Interface edits in a nanobody designed against a Gemmatimonadota oxidoreductase domain

The starting design is a 112-residue nanobody (VHH) that sits with its three CDR loops and the adjoining framework face against its target, a pyridine nucleotide-disulphide oxidoreductase dimerisation domain-containing protein from a Gemmatimonadota bacterium. All structures and effects described here come from computation, not from experiment. Numbering is sequential along each chain and follows no antibody scheme.

Target sequence, possibly one domain of the protein: MSDRFPVYGLFIDPALGRVGMTEKEAVAKGLNVLTATRRMSQIGRAKEMGETLGFAKLLVDADADTDLILGAAILGPGGDEIVNMLAAFMYSGLPCRRYPKSVLVHPTISELMPWILDSLKPVESSVG

Starting design: EVQLVESGGGLVQAGGSLRLSCVASGITISRSAMAWYRQPPGNERDWVATIGRHRTGYADSVKGRFTVSRDNAKNTLYLQMNSLEPEDTATYYCWDHRNRIWGQGTLVTVSS

Co-folded model of the target and the binder:
Amino acid sequence: MSDRFPVYGLFIDPALGRVGMTEKEAVAKGLNVLTATRRMSQIGRAKEMGETLGFAKLLVDADADTDLILGAAILGPGGDEIVNMLAAFMYSGLPCRRYPKSVLVHPTISELMPWILDSLKPVESSVG
Amino acid sequence: EVQLVESGGGLVQAGGSLRLSCVASGITISRSAMAWYRQPPGNERDWVATIGRHRTGYADSVKGRFTVSRDNAKNTLYLQMNSLEPEDTATYYCWDHRNRIWGQGTLVTVSS
């Protein structure tokens, strides 16, 4: 039994990091998922850097009692580094509610991952 | 038979408050992510709020003003709407994401 999931980065400007499954993959598997997205233009640290192209997107399992992060995509400053952090958390098997909010380095883009989860909504393609 | 029935809509002055209810039958809402959507006149349905097992989420336009909650014993989803604005005028629907079922909607009209 494999518990591995994909993690990769593309070193373009801005960088891209990806981990886990995409929204398309999750919907195709019949999973009930919630998604949250923030554009870099909505993130204070990215604005301070003048790096407002891109987004941070997270997918969470809406079914069962697991509440697990299923995947993420980060296009923006440090996207490749942020997905390493997310991958480490995902491999822990902990539900997303265990992602700490108040102890992370501020200001950073990566500190916002748990706060983005305050905007989880049903994925558009699965709402009939 | 599975149903979601919204209630609590009505006419309210800007700055006022309303509490919407969505009573579920034939399903157990505690096992599902539930959401509120709204459809302004002549527009598509827009996401408003989500309540999952452990987290809530809100559209930016309603953060700080609206609160989603549920009472699992009554199998009922709530939306407390405070500081209402004319732009909040819409038919409000509850959505059971697990079972992919809409309610019938309840109309909220906010007058200036």

The binder's Ala35, Tyr37, Trp95 and His97 gather around target Pro122, and its Ala33, Thr50 and His97 rest against target Leu34. Framework Trp47 covers target Ser119 to Lys121, while framework Trp102 meets the target's C-terminus. CDR2 reaches target Ala64, Asp67, Arg97 and Asp118, and CDR3 makes polar contacts with target Asn32, Val33 and Asp63. Each trial is compared with the reference, the best design so far, which is initially the starting design.

Trial 1 makes R98H in CDR3, and the variant ranks worse. Binder Arg98 forms a salt bridge with target Asp63, and its backbone hydrogen-bonds to target Asn32. Histidine is shorter and mostly neutral, so it probably cannot keep the charge pair, although the variant cannot be placed reliably on the target.

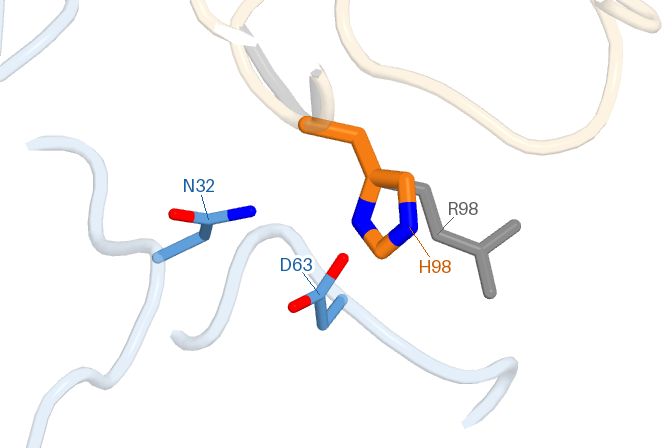
R98H laid onto the reference pose, with the old side chain in gray, the new one in orange, and target Asn32 and Asp63 in blue. Throughout, dashed lines are the polar contacts of just the one model drawn; a bond that most other predictions lack is treated as absent in the text.

Trial 2, R98Y, underperforms in silico. Tyrosine has more reach than histidine and can donate a hydrogen bond, but it offers target Asp63 no positive charge. That may be the cost, though the model leaves the new contacts unresolved.

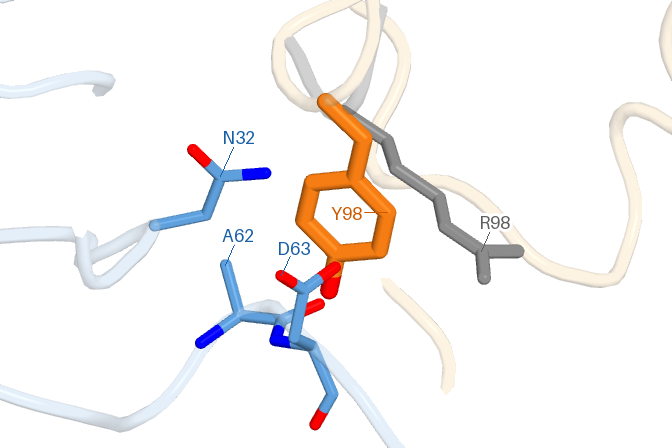
R98Y laid onto the reference pose, with target Asn32, Ala62 and Asp63.

In trial 3, the predicted effect of R100Y in CDR3 is negative. Binder Arg100 hydrogen-bonds to target Asn32, a contact that a stiff aromatic side chain may struggle to reproduce. No dependable pose is available to check this.

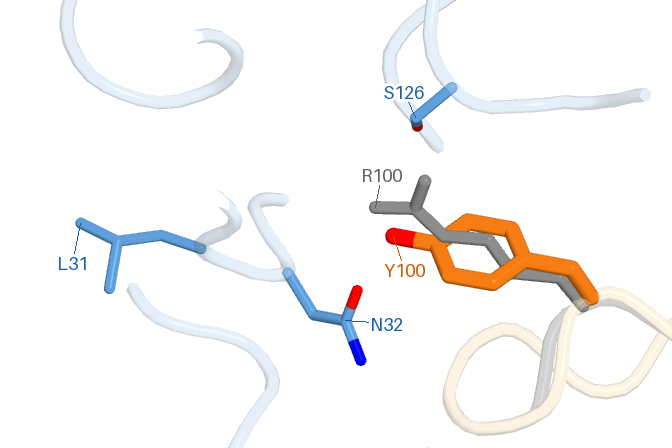
R100Y laid onto the reference pose, with target Leu31, Asn32 and Ser126.

Trial 4 introduces G57R in CDR2, and computed binding goes down. Binder Gly57 only brushes target Asp118, Ser119 and Leu120. Arginine could in principle pair with the aspartate, but there may be too little room for it, and the variant's placement is uncertain.

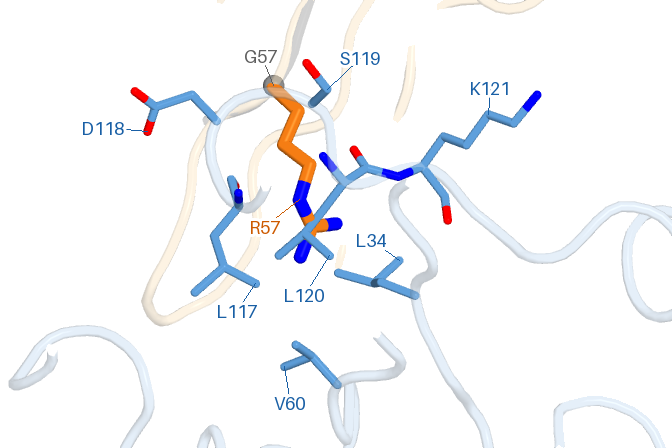
G57R laid onto the reference pose, with target Leu34, Val60 and Leu117 to Lys121.

Trial 5, G57L, is inferior by the score and also yields no trustworthy pose. Since both a charged and a hydrophobic replacement fall behind, binder Gly57 probably contributes through its small size or backbone freedom, letting CDR2 lie close to the target.

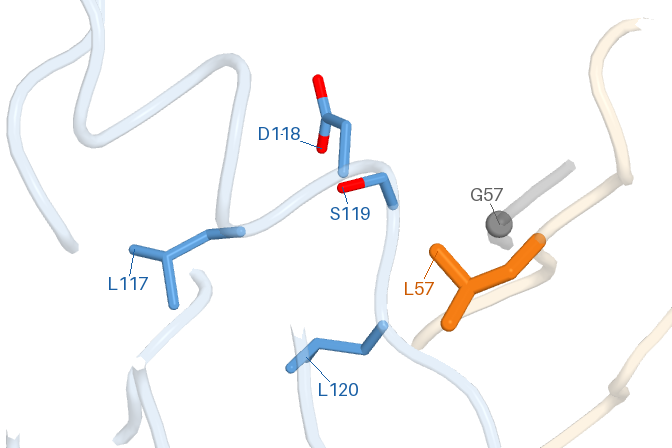
G57L with target Leu117, Asp118, Ser119 and Leu120.

With A35L in CDR1, trial 6 ranks worse. The methyl group of binder Ala35 sits against target Pro122, which also contacts aromatic side chains of the binder. Leucine may overfill this shared space, although its own contacts cannot be established.

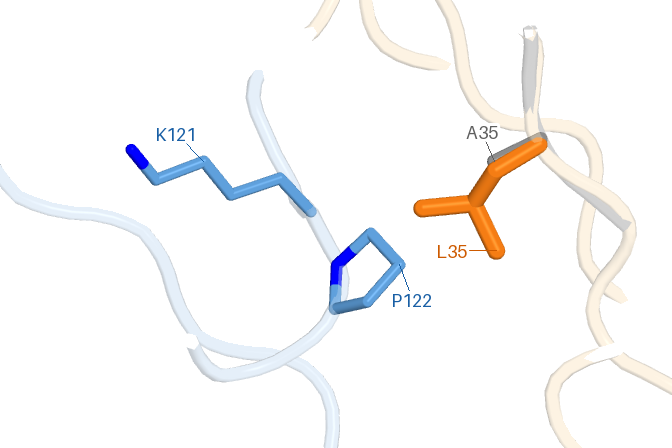
A35L laid onto the reference pose, with target Lys121 and Pro122.

Trial 7 makes T50D in CDR2, and the predicted effect is negative. Binder Thr50 both touches target Leu34 and hydrogen-bonds to the backbone of target Leu120. The variant has no settled pose, but a carboxylate would plausibly be costly to strip of water beside these leucines.

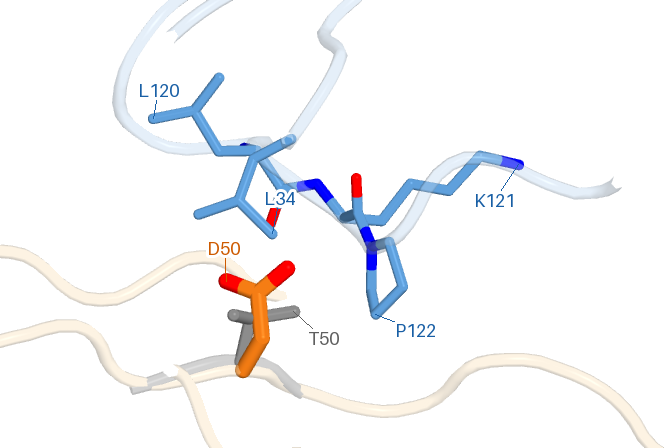
T50D laid onto the reference pose, with target Leu34, Leu120, Lys121 and Pro122.

Trial 8 combines T50R and H54F in CDR2 and underperforms in silico. Arginine brings bulk and charge to the site of binder Thr50. Binder His54 lies against target Asp67 and Arg97 and hydrogen-bonds to the latter, which a phenylalanine side chain cannot do. Either edit could be responsible, and the modelled complex is too uncertain to separate them.

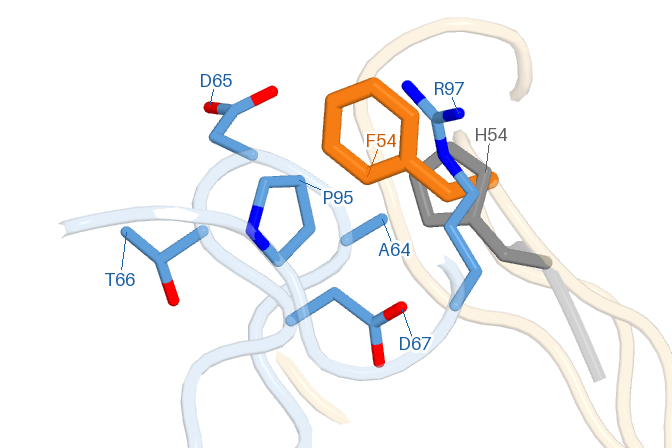
H54F with nearby target residues, including Ala64, Asp67 and Arg97.

In trial 9, computed binding goes down with Y58E in CDR2. Binder Tyr58 makes a backbone-to-backbone hydrogen bond with target Asp118, which glutamate could in principle keep. Repulsion from that aspartate is conceivable, but without a reliable pose the contacts do not explain the result.

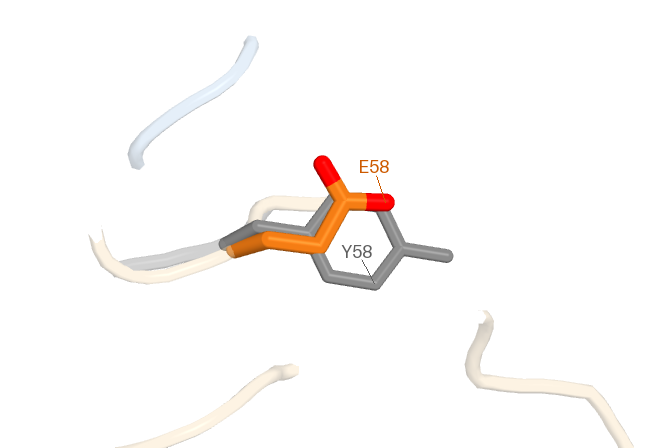
Y58E laid onto the reference pose, with no target residue close enough to be drawn.

Trial 10, R98L in CDR3, ranks worse. Leucine retains some of arginine's aliphatic character but cannot pair with target Asp63, and its placement is undetermined. Histidine, tyrosine and leucine all fall short here, which suggests that this reference benefits from a long, positive side chain at binder position 98.

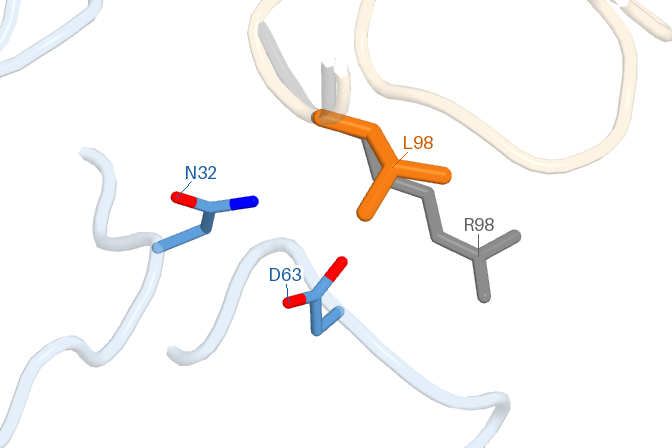
R98L laid onto the reference pose, with target Asn32 and Asp63.

Trial 11 makes H97N in CDR3, and the variant outperforms the reference in silico. Like the histidine, binder Asn97 hydrogen-bonds to the backbone of target Val33 and rests on target Pro122. It gives up packing against target Leu34 and gains a hydrogen bond to target Asn32, so the compact amide seems to suit this polar loop edge. Elsewhere, binder Arg55 loses its hydrogen bond to the backbone of target Pro114. H97N is carried forward.

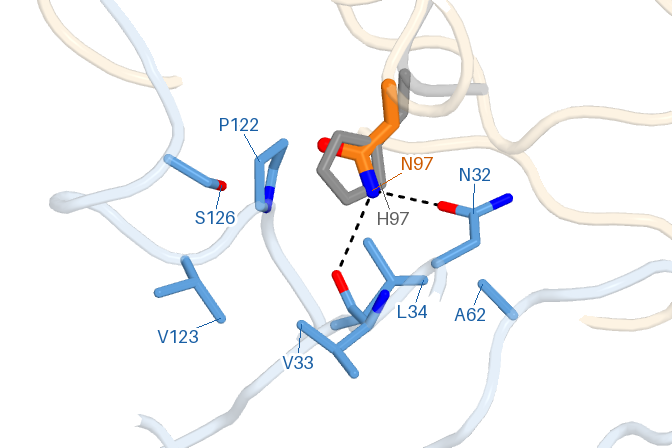
H97N with nearby target residues, including Asn32, Val33, Leu34 and Pro122.

Trial 12 pairs A35G in CDR1 with R100L in CDR3 and ranks far worse. Glycine removes the methyl group that meets target Pro122, while leucine replaces an arginine that in this reference only grazes target Leu31 and Ser126. A gap beside the proline is a plausible cause, but the edits are not tested separately and no convincing pose emerges.

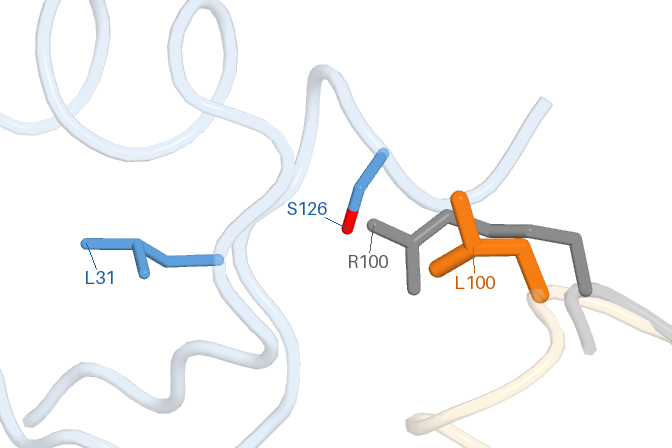
R100L with target Leu31 and Ser126.

Trial 13 introduces G52T in CDR2, and computed binding goes up sharply. Binder Gly52 has no consistent target contact, and Thr52 makes only a glancing one with target Leu34. Elsewhere, binder His54 gains a hydrogen bond to the backbone of target Ala64, while binder Arg98 loses its salt bridge with target Asp63. The direct contact hardly explains so large a gain; the β-branched threonine may instead steady CDR2 in a useful shape. G52T joins H97N in the reference.

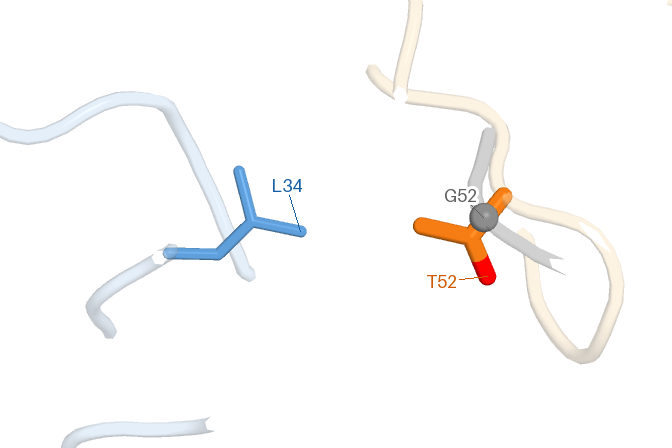
G52T with target Leu34.

Trial 14 combines R53Y and Y58Q in CDR2 and is superior by the score. Binder Tyr53 keeps the arginine's packing against target Ala64 but not its salt bridge with target Asp65. Binder Gln58 only skims target Asp118, without the earlier backbone hydrogen bond. Meanwhile, binder Arg31 gains packing against target Ala64 and binder Trp95 against target Ser126, as binder Thr50 loses it with target Leu34. The edited residues gain no obvious interaction, so the benefit may come from a small resettling of the interface. Neither edit can be credited alone, and both are carried forward.

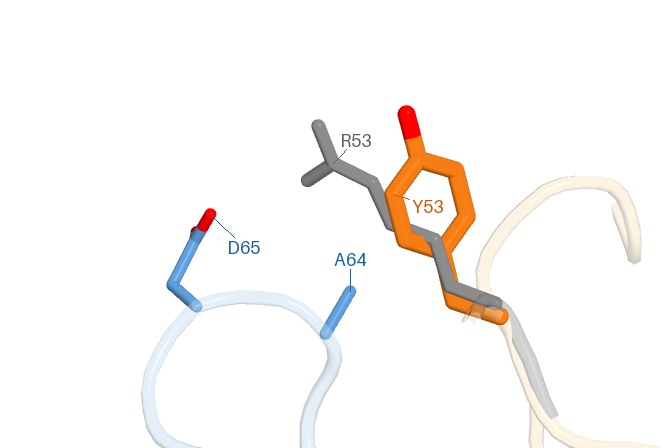
R53Y with target Ala64 and Asp65.

In trial 15, R31K in CDR1 leaves computed binding essentially unchanged. Binder Arg31 lies against target Ala64 and forms a salt bridge with target Asp65, whereas Lys31 keeps only the packing. That bridge therefore appears dispensable, at least while the positive charge remains. The reference retains Arg31.

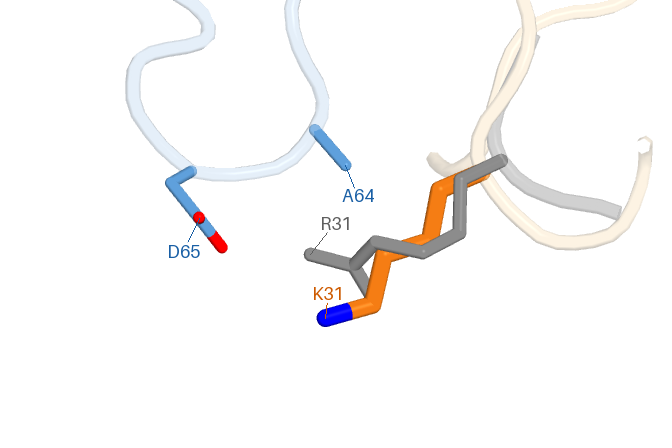
R31K with target Ala64 and Asp65.

Trial 16 makes Y53F in CDR2 and N97P in CDR3, and the predicted effect is strongly negative. Binder Phe53 meets target Ala64 as tyrosine does. Binder Pro97 stays against target Pro122 but lacks the hydrogen bonds to target Asn32 and the Val33 backbone. Proline has no hydrogen-bond donor and constrains the loop, making N97P the likelier cause, although this trial does not isolate it.

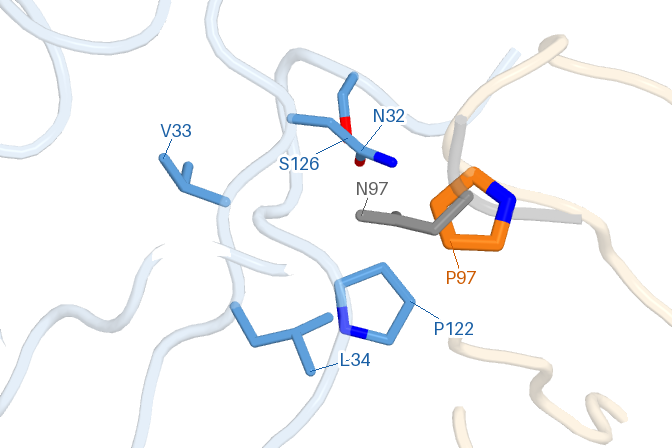
N97P with target Asn32, Val33, Leu34, Pro122 and Ser126.

Trial 17, with A33G in CDR1 and T56E in CDR2, underperforms in silico. Binder Ala33 by now makes only light contact with target Asn32, Leu34 and Ala62, and Gly33 keeps just the touch on Asn32. Binder position 56 stays at the fringe of target Asp118 with either side chain. A looser CDR1 or repulsion between carboxylates could contribute, but such faint contacts do not settle the cause.

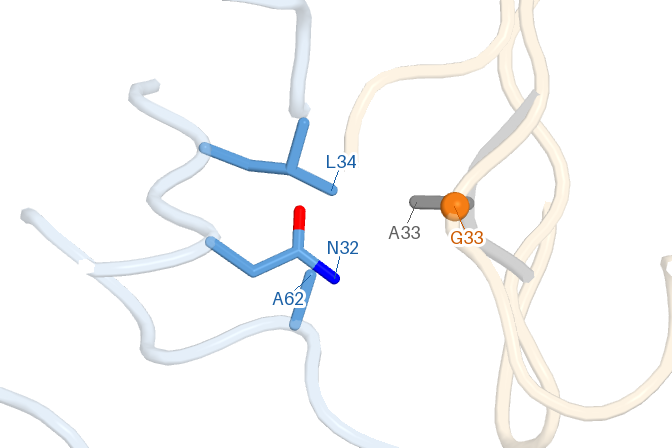
A33G with target Asn32, Leu34 and Ala62.

The best design overall comes from trial 14 and carries H97N, G52T, R53Y and Y58Q. It ranks far better than the starting design, and its interface is predicted with confidence. In this model, binder Arg98 again forms a salt bridge with target Asp63, and binder Arg55 pairs with target Asp67.

Final design: EVQLVESGGGLVQAGGSLRLSCVASGITISRSAMAWYRQPPGNERDWVATITYHRTGQADSVKGRFTVSRDNAKNTLYLQMNSLEPEDTATYYCWDNRNRIWGQGTLVTVSS

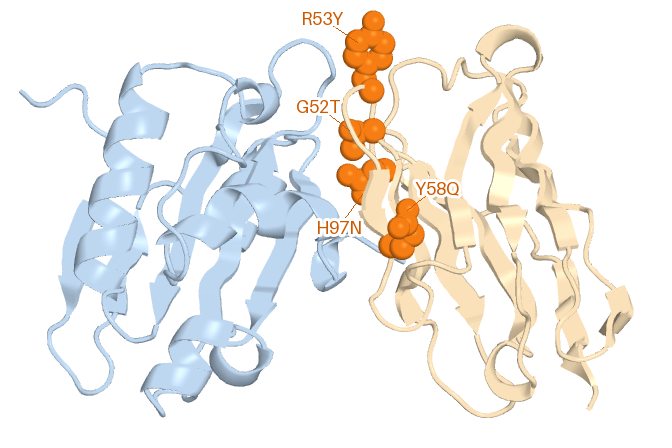
The whole final complex, with the target in pale blue, the binder in pale orange, and the side chains that differ from the start as orange spheres.

The predictions favor a binder that surrounds target Pro122 with a small Ala35 and aromatic Tyr37 and Trp95, while its Trp47 and Trp102 cover the neighboring stretch of the target. These aromatics are never edited, so their role is inferred from contacts alone. In CDR3, the favored residues are a compact hydrogen-bonding Asn97, facing target Asn32 and Val33, and a positive Arg98 near target Asp63. At binder position 31, beside target Ala64 and Asp65, arginine and lysine serve about equally.

In CDR2, the predictions favor a small, neutral Thr50 at the backbone of target Leu120, threonine over glycine at position 52, and glycine at position 57. Binder His54 supplies hydrogen bonds to target Ala64 and Arg97, and binder Tyr53 and Gln58 are supported only as a pair. On the binder, the predictions argue against bulk at 35 or 57, charge at 50, glutamate at 58, tyrosine at 100 and uncharged replacements at 98. With less certainty, because they appear only alongside other edits, they also disfavor proline at 97 and glycine at 33 or 35.